Student: The target is a Rieske domain-containing protein from Alphaproteobacteria.

Target sequence: MAIPEREEILVGDAAELVEGKFKIIKQGTLNIGVTRLRDGTIRAVRNRCPHKGAAICKGIIGGTWPPSAPGDLAYDREGEILVCPWHGFEYDLKTGDELYRKVPTRLRFYEVIERERKIYLLVARGAADTQDSDASAA

Starting minibinder: GMSKKELEKMMAKIIEQKHEVQNSSDKEYEKKVKKLRKLSKKLQSKLGIEVPNAYKSYELAGVDKVLNAAMKKLGIDPNESYESSKKLLQ

Folding the sequences together gives this model.
């Protein structure tokens, strides 16, 4: 069966992925941060904030302070929230959704494969070799 | 000297202002973040706490660390509060 080509990009050994930190993969036009969440899930996120293009994987993985009355203060979701380093917008690392904004943006995720204790990214063939200037057909 | 009630009120105001910043237009962002900084610095001064150096370049993440430290001054571990909420919902 003929299907569109895909290629695997080696991220590294699975043991290299620690909670709370991104391993950055820069190759061609790709700029991707890879981390492991507390539940063991591996997330690969485009390292570009949807608002203004900050390197969002330089941000903080932590929790959040939901709206609360003084007697009901609670910190929530430690290890699940990515905070953009420029403007502090908060993203759910499980769903990609931005929190608390009326018109939310969303993180871009990439597919990840764990095979024989190694982690790979699945990308379209040539994505790691292509410069964005070649997409300027208009 | 800050009473528990005063501290909780200041923390709630900071959280409210943080959400105001997160929902601001680009035009309003700088004004609202400036107000957030003032509230955060007032709390830091009252409690003798600082934003850790690693977080000083982060606006809202730095504020979260101030709030976490303030909650510990109330005798409440932020992670313990989270676990208690999970138990109630489950």
């Amino acid at each position: 069966m003929a299907i569109p080509e895909r290629e695997e990009i080696l991220v590294g050994d699975a043991a290299e992925l620690v909670e709370g930190k991104f391993k950055i993969i820069k190759q061609g036009t790709l700029n991707i941060g890879v981390t492991r969440l507390r539940d063991g899930t591996i997330r690969a996120v485009r390292n570009r904030c949807p608002h203004k293009g900050a390197a969002i994987c330089k941000g903080i993985i932590g929790g959040t302070w939901p709206p609360s009355a003084p007697g009901d203060l609670a910190y929530d979701r430690e290890g699940e929230i990515l905070v953009c380093p420029w403007h502090g917008f908060e993203y759910d690392l499980k769903t990609g959704d931005e929190l608390y904004r009326k018109v939310p943006t969303r993180l871009r995720f990439y597919e990840v494969i764990e095979r024989e204790r190694k982690i790979y990214l699945l990308v379209a063939r040539g994505a790691a070799d292509t410069q964005d200037s070649d997409a300027s057909a208009a | 000297g800050m009473s528990k009630k005063e501290l909780e009120k200041m923390m709630a105001k900071i959280i409210e202002q943080k959400h105001e910043v997160q929902n601001s237009s680009d035009k309003e962002y700088e004004k609202k973040v400036k107000k957030l900084r003032k509230l955060s610095k007032k709390l830091q001064s009252k409690l003798g706490i600082e934003v850790p150096n690693a977080y000083k370049s982060y606006e809202l993440a730095g504020v979260d660390k101030v709030l976490n430290a303030a909650m510990k001054k109330l005798g409440i571990d932020p992670n313990e509060s989270y676990e208690s909420s999970k138990k109630l919902l489950q």

Tutor: Every structure and outcome here is a computed prediction, with no experimental measurement behind it.

Student: What happens when the binder's Asn23 goes to Gln?

Tutor: It ranks about the same, so the starting design remains the current lead. In the first helix, Asn23 hydrogen-bonds to the target's backbone at Tyr100 and Lys102 and touches Arg101. The longer Gln keeps only the Tyr100 bond, though new contacts elsewhere may compensate.

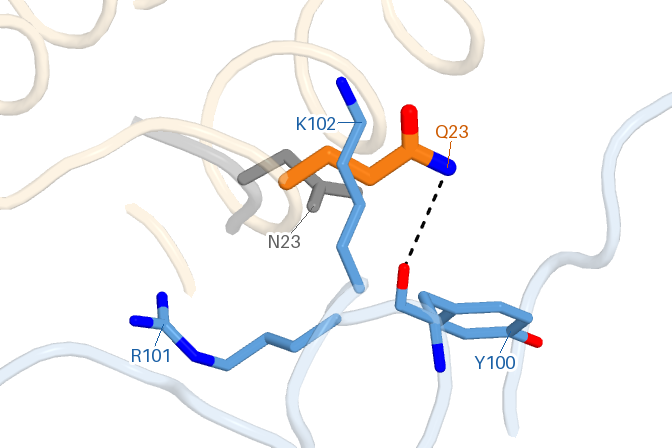
Asn23 to Gln near the target's Tyr100, Arg101 and Lys102, with the old side chain gray, the new orange and target residues blue. The close-ups each come from a single predicted structure, whose polar contacts are dashed; the text goes by what most predictions agree on, which may be fewer bonds.

Student: And Ser81 to Arg with Ser85 to Tyr?

Tutor: That pair ranks lower. In the binder's fourth helix, Ser85 only grazes the target's Ala74, and Ser81 has no lasting contact. Neither larger side chain finds a partner, so the contacts leave the drop unexplained.

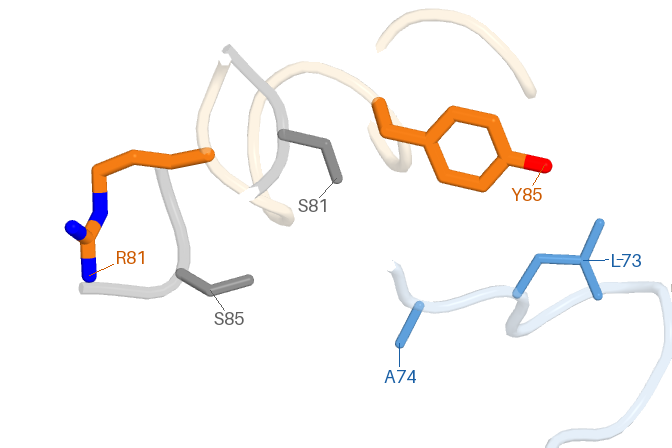
Ser81 to Arg and Ser85 to Tyr, with the target's Leu73 and Ala74.

Student: What about Glu8 to Gln and Tyr29 to Phe?

Tutor: The design ranks lower. Gln8 rests against the target's Pro70 and Leu73, as Glu did. In the second helix, Phe29 still meets the target's His87 but lacks the hydroxyl that bonded to its backbone. That loss is a plausible cause, though neither replacement is isolated.

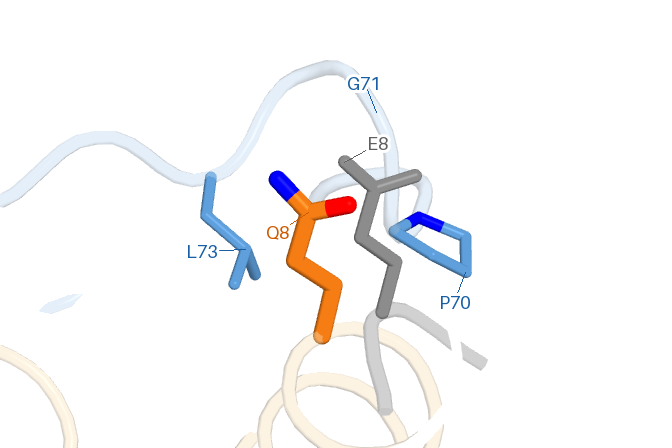
Glu8 to Gln beside the target's Pro70 and Leu73.

Student: Suppose Ser81 goes to Val and Tyr82 to His.

Tutor: This ranks below the current lead. The binder's Tyr82 lies against the target's Asp76 and Arg77, contacts the smaller His gives up, which may be the cost. Position 81 stays unengaged.

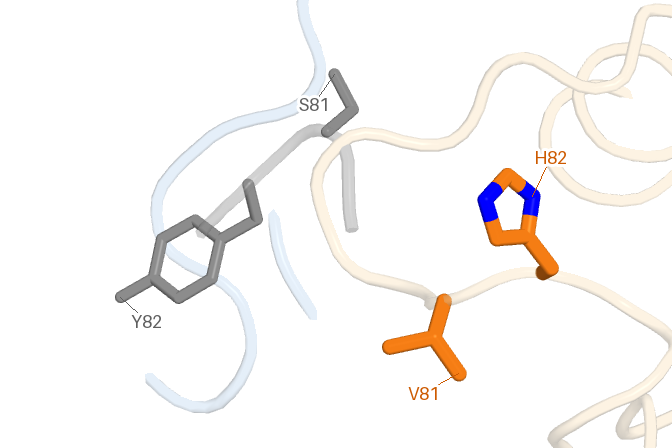
Tyr82 to His and Ser81 to Val, with no target residue close enough to draw.

Student: How does Ile15 to Val fare?

Tutor: The ranking holds level, and Ile stays. Both branched, hydrophobic side chains reach from the first helix to the target's Trp65, and Val also touches Leu73. Losing one carbon seems tolerable.

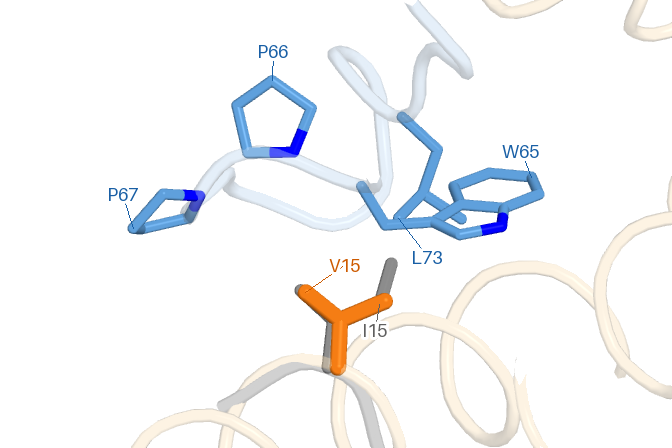
Ile15 to Val near the target's Trp65 and Leu73.

Student: Next, Asp26 to Pro with Tyr55 to Phe?

Tutor: Together they rank lower. The binder loses Asp26's salt bridge to the target's Lys52, and its loop residue 55 leaves the target's Ile60. Proline might also disturb the second helix, so the cause is uncertain.

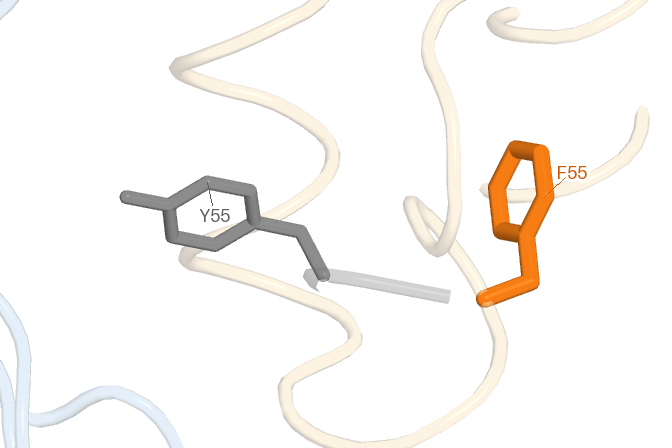
Tyr55 to Phe, with no target residue near enough to show.

Student: What does Ala12 to Pro do?

Tutor: It ranks far lower. Pro keeps Ala's contact with the target's Pro70 and adds Leu73, but the binder's Glu8 loses both. Proline lacks the backbone hydrogen-bond donor a helix needs, so it probably distorts the first helix.

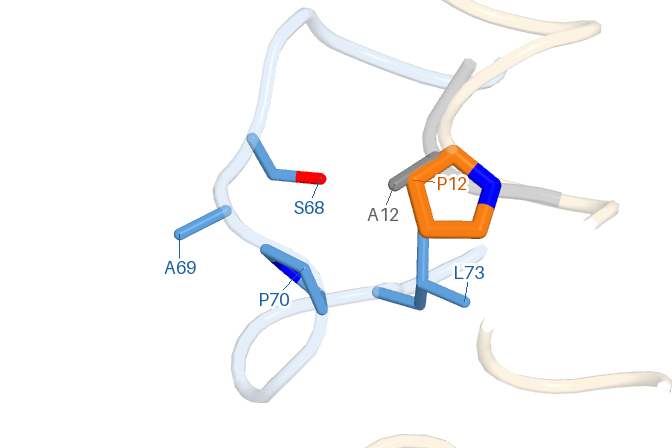
Ala12 to Pro beside the target's Pro70 and Leu73.

Student: And Tyr55 to Phe with Leu60 to Phe?

Tutor: The combination ranks lower. In the third helix, Phe60 adds the target's His87 to Leu's contact with Gly88. However, Phe55 again leaves the target's Ile60, and the binder's Asn23 loses both backbone bonds. Either replacement could be responsible.

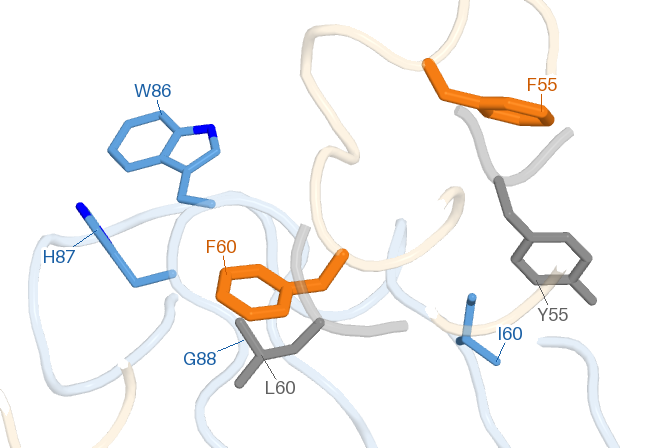
Leu60 to Phe and Tyr55 to Phe, with the target's Ile60, His87 and Gly88.

Student: What comes of Asn68 to Asp?

Tutor: The result ranks far lower. From the third helix, Asn68 hydrogen-bonds to the target's Trp65 and leans on Tyr75, whereas Asp hardly reaches either. This aromatic patch appears to suit a neutral amide better than a charge, which is costly to shield from water.

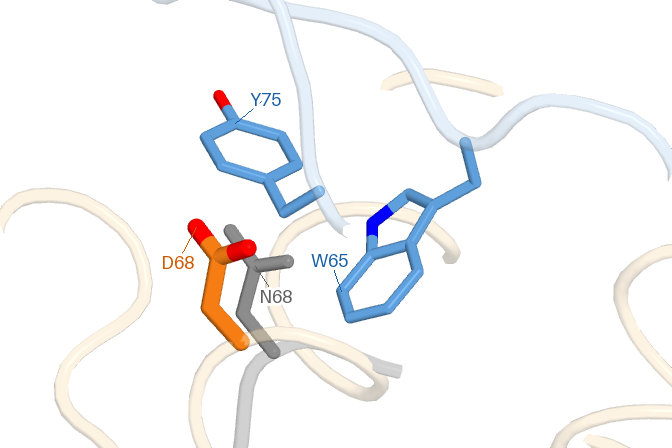
Asn68 to Asp near the target's Trp65 and Tyr75.

Student: How about Asn23 to Gln with Asp64 to Ala?

Tutor: The rank is essentially unchanged, and neither is kept. In the third helix, Ala64 removes a negative charge near the target's Glu90 but gives up Asp's contact with Trp65. Gln23 again bonds only to the target's Tyr100, and the binder shifts position. Gains and losses may cancel.

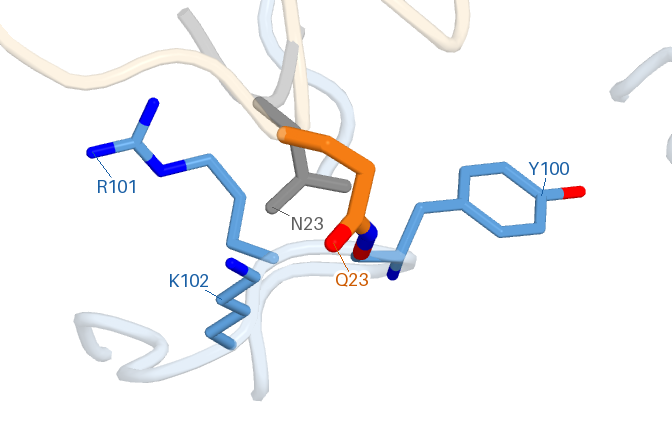
Asn23 to Gln with the target's Tyr100, Arg101 and Lys102.

Student: Now Asn79 to Lys and Ser81 to Arg?

Tutor: This ranks higher and becomes the current lead. In the fourth helix, Asn79 only skimmed the target's Tyr75 and Glu78. Lys lies along both and forms a salt bridge with Glu78, while Arg81 just brushes the target's Leu73. The binder's Glu83 also pairs with the target's Arg38. Matched charges probably help, though neither replacement is tested alone.

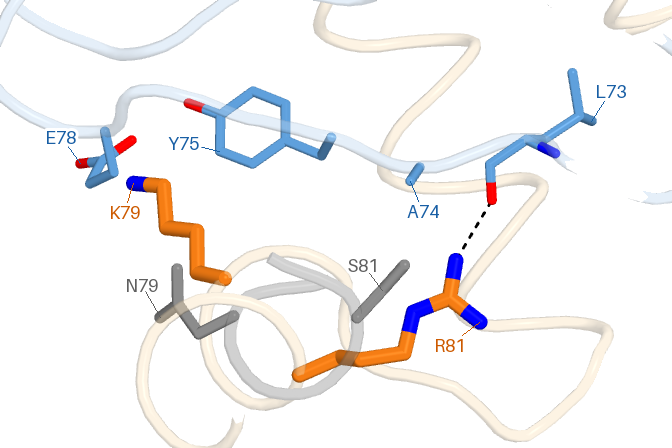
Asn79 to Lys and Ser81 to Arg near the target's Leu73, Tyr75 and Glu78.

Student: What follows from Ala12 to Asp?

Tutor: It ranks far lower. Ala sits against the target's Pro70, but with Asp no reliable binding arrangement emerges, so there are no new contacts to compare. A charge may be unwelcome against that nonpolar ring.

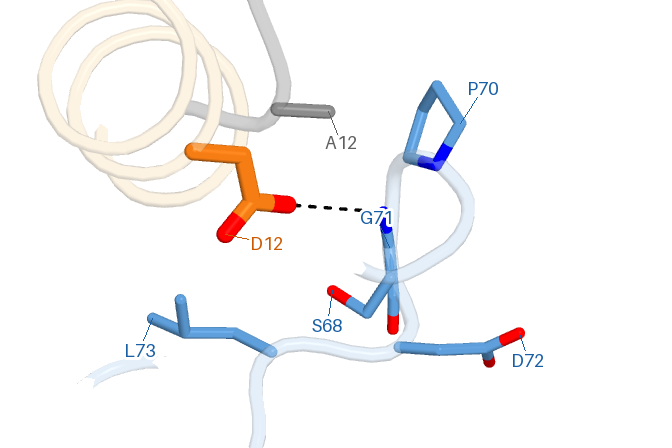
Ala12 to Asp near the target's Pro70, Asp72 and Leu73.

Student: And Asn23 to Gln with Asp64 to Gly?

Tutor: The pair ranks higher, and both enter the current lead. Gln23 drops the bond to the target's Lys102 and only grazes Tyr100. Gly64 removes the like charge near the target's Glu90, and the binder's Lys18 gains a bond to the backbone of the target's Trp65. Charge relief may contribute, but Ala also offered it without a gain, on an earlier lead.

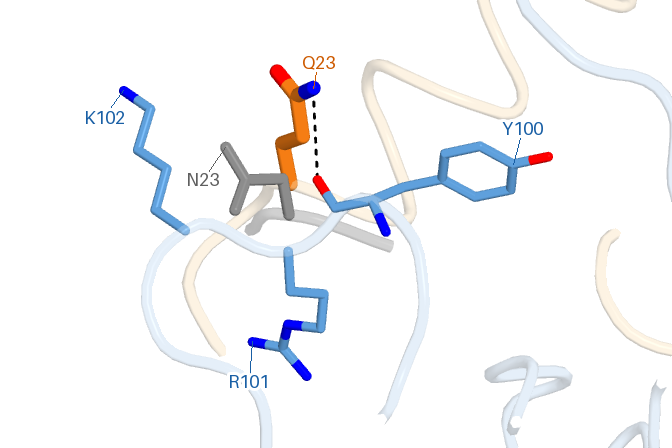
Asn23 to Gln alongside the target's Tyr100, Arg101 and Lys102.

Student: What about Ala12 to Ser and Tyr55 to Glu?

Tutor: They rank lower. Ser12 keeps the target's Pro70 and adds a hydrogen bond to the backbone of Ser68. Glu55, though, loses Tyr's contact with the target's Pro85, and the binder's Lys18 loses its new bond. Those losses may outweigh the gain.

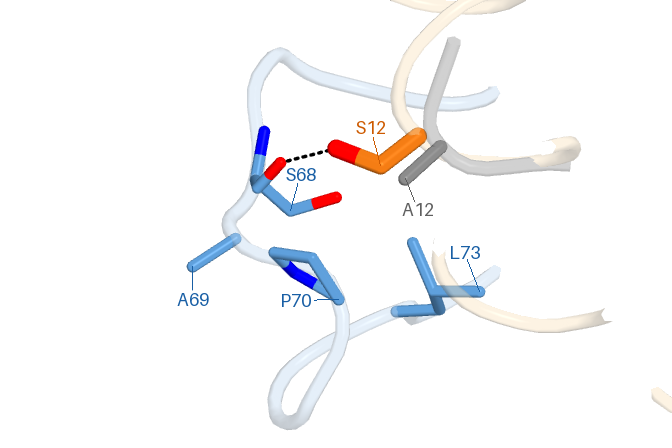
Ala12 to Ser beside the target's Ser68 and Pro70.

Student: Suppose His19 goes to Val and Ser24 to Lys.

Tutor: That ranks far below the current lead. From the first helix, His19 bonds to the backbone of the target's Trp65 and nestles against Pro66, Pro67 and Tyr100. Val cannot make that bond and keeps only the last two contacts. In the adjoining loop, Lys24 loses Ser's backbone bond to the target's Arg101. Both losses could matter.

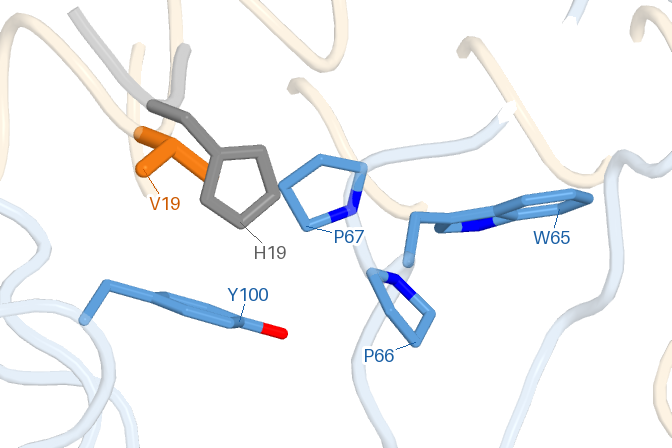
His19 to Val among the target's Trp65, Pro66, Pro67 and Tyr100.

Student: How do Ile15 to Phe and Pro78 to Tyr fare?

Tutor: Far lower is where they rank. Phe15 trades the target's Trp65 for Leu73, and Tyr78, in the fourth helix, loses Pro's contacts with the target's Trp65 and Tyr75. The binder shifts and its Met11 disengages, suggesting too much bulk around that tryptophan.

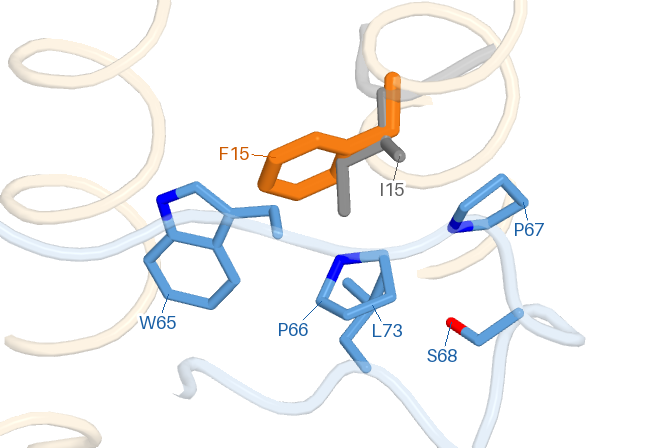
Ile15 to Phe near the target's Trp65 and Leu73.

Student: And Ser57 to Tyr with Leu60 to Ala?

Tutor: They rank level with the current lead, which stays. In the binder's loop, Tyr57 skims the target's Pro85 and Trp86, as Ser did. Ala60 gives up most of Leu's contact with the target's His87, Gly88 and Phe89, perhaps offset by new contacts from the binder's Gln22.

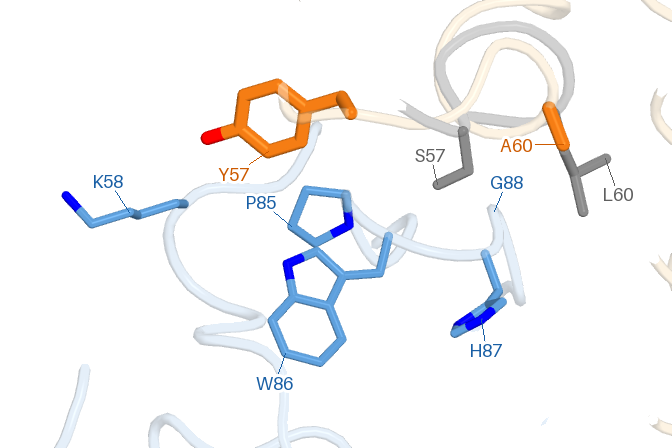
Ser57 to Tyr and Leu60 to Ala, with the target's Pro85, Trp86, His87 and Gly88.

Student: What does Gly62 to Ile do?

Tutor: It ranks higher and becomes the current lead. Neither residue keeps contact with the target, but the binder's Tyr58 gains a backbone-to-backbone hydrogen bond with the target's Trp86. Replacing flexible glycine may steady the third helix and the loop before it.

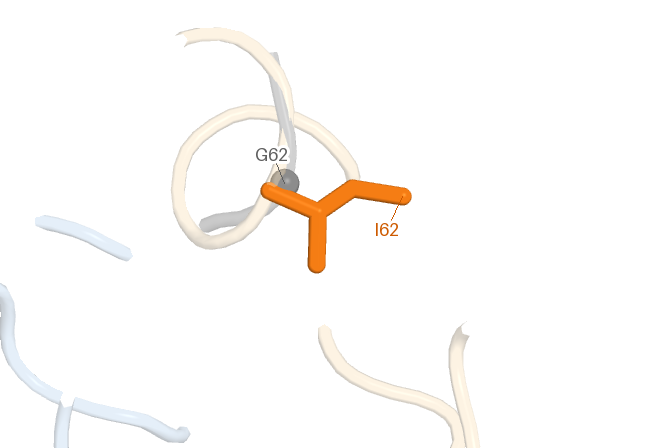
Gly62 to Ile, with no target residue close enough to draw.

Student: Which design is best overall?

Tutor: That last one, which ranks far higher than the start and has a confidently predicted interface. It carries Asn23 to Gln, Gly62 to Ile, Asp64 to Gly, Asn79 to Lys and Ser81 to Arg.

Final sequence: GMSKKELEKMMAKIIEQKHEVQQSSDKEYEKKVKKLRKLSKKLQSKLGIEVPNAYKSYELAIVGKVLNAAMKKLGIDPKERYESSKKLLQ

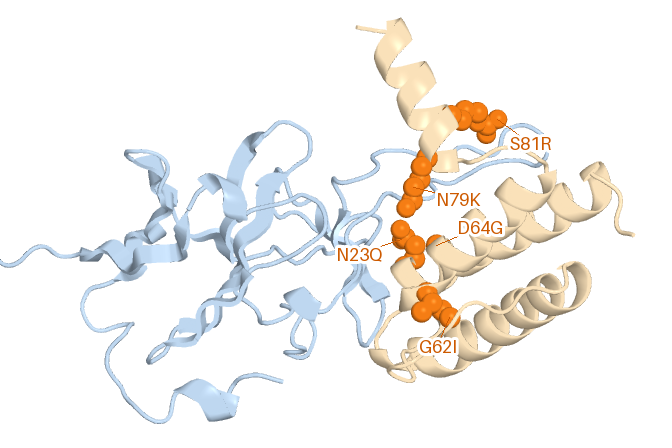
The final complex, with the target pale blue, the binder pale orange and side chains that differ from the start as orange spheres.

Student: So what does this target want from a binder?

Tutor: The predictions favor moderately sized nonpolar side chains around the target's Trp65, Pro70 and Leu73: the binder's Met11, Ala12, Leu67, Met71, Pro78, and Ile or Val at 15. The binder's His19 and Asn68 supply hydrogen bonds to that tryptophan, and its Tyr29 bonds to the backbone of the target's His87.

Opposite charges meet too, with the binder's Lys18, Lys79 and Glu83 facing the target's Glu90, Glu78 and Arg38. On the binder, the predictions also favor Ile62 and, on evidence from paired replacements, Gly64, Tyr55 and Tyr82. They disfavor Pro or Asp at 12, Asp at 68, and large aromatics introduced together at 15 and 78.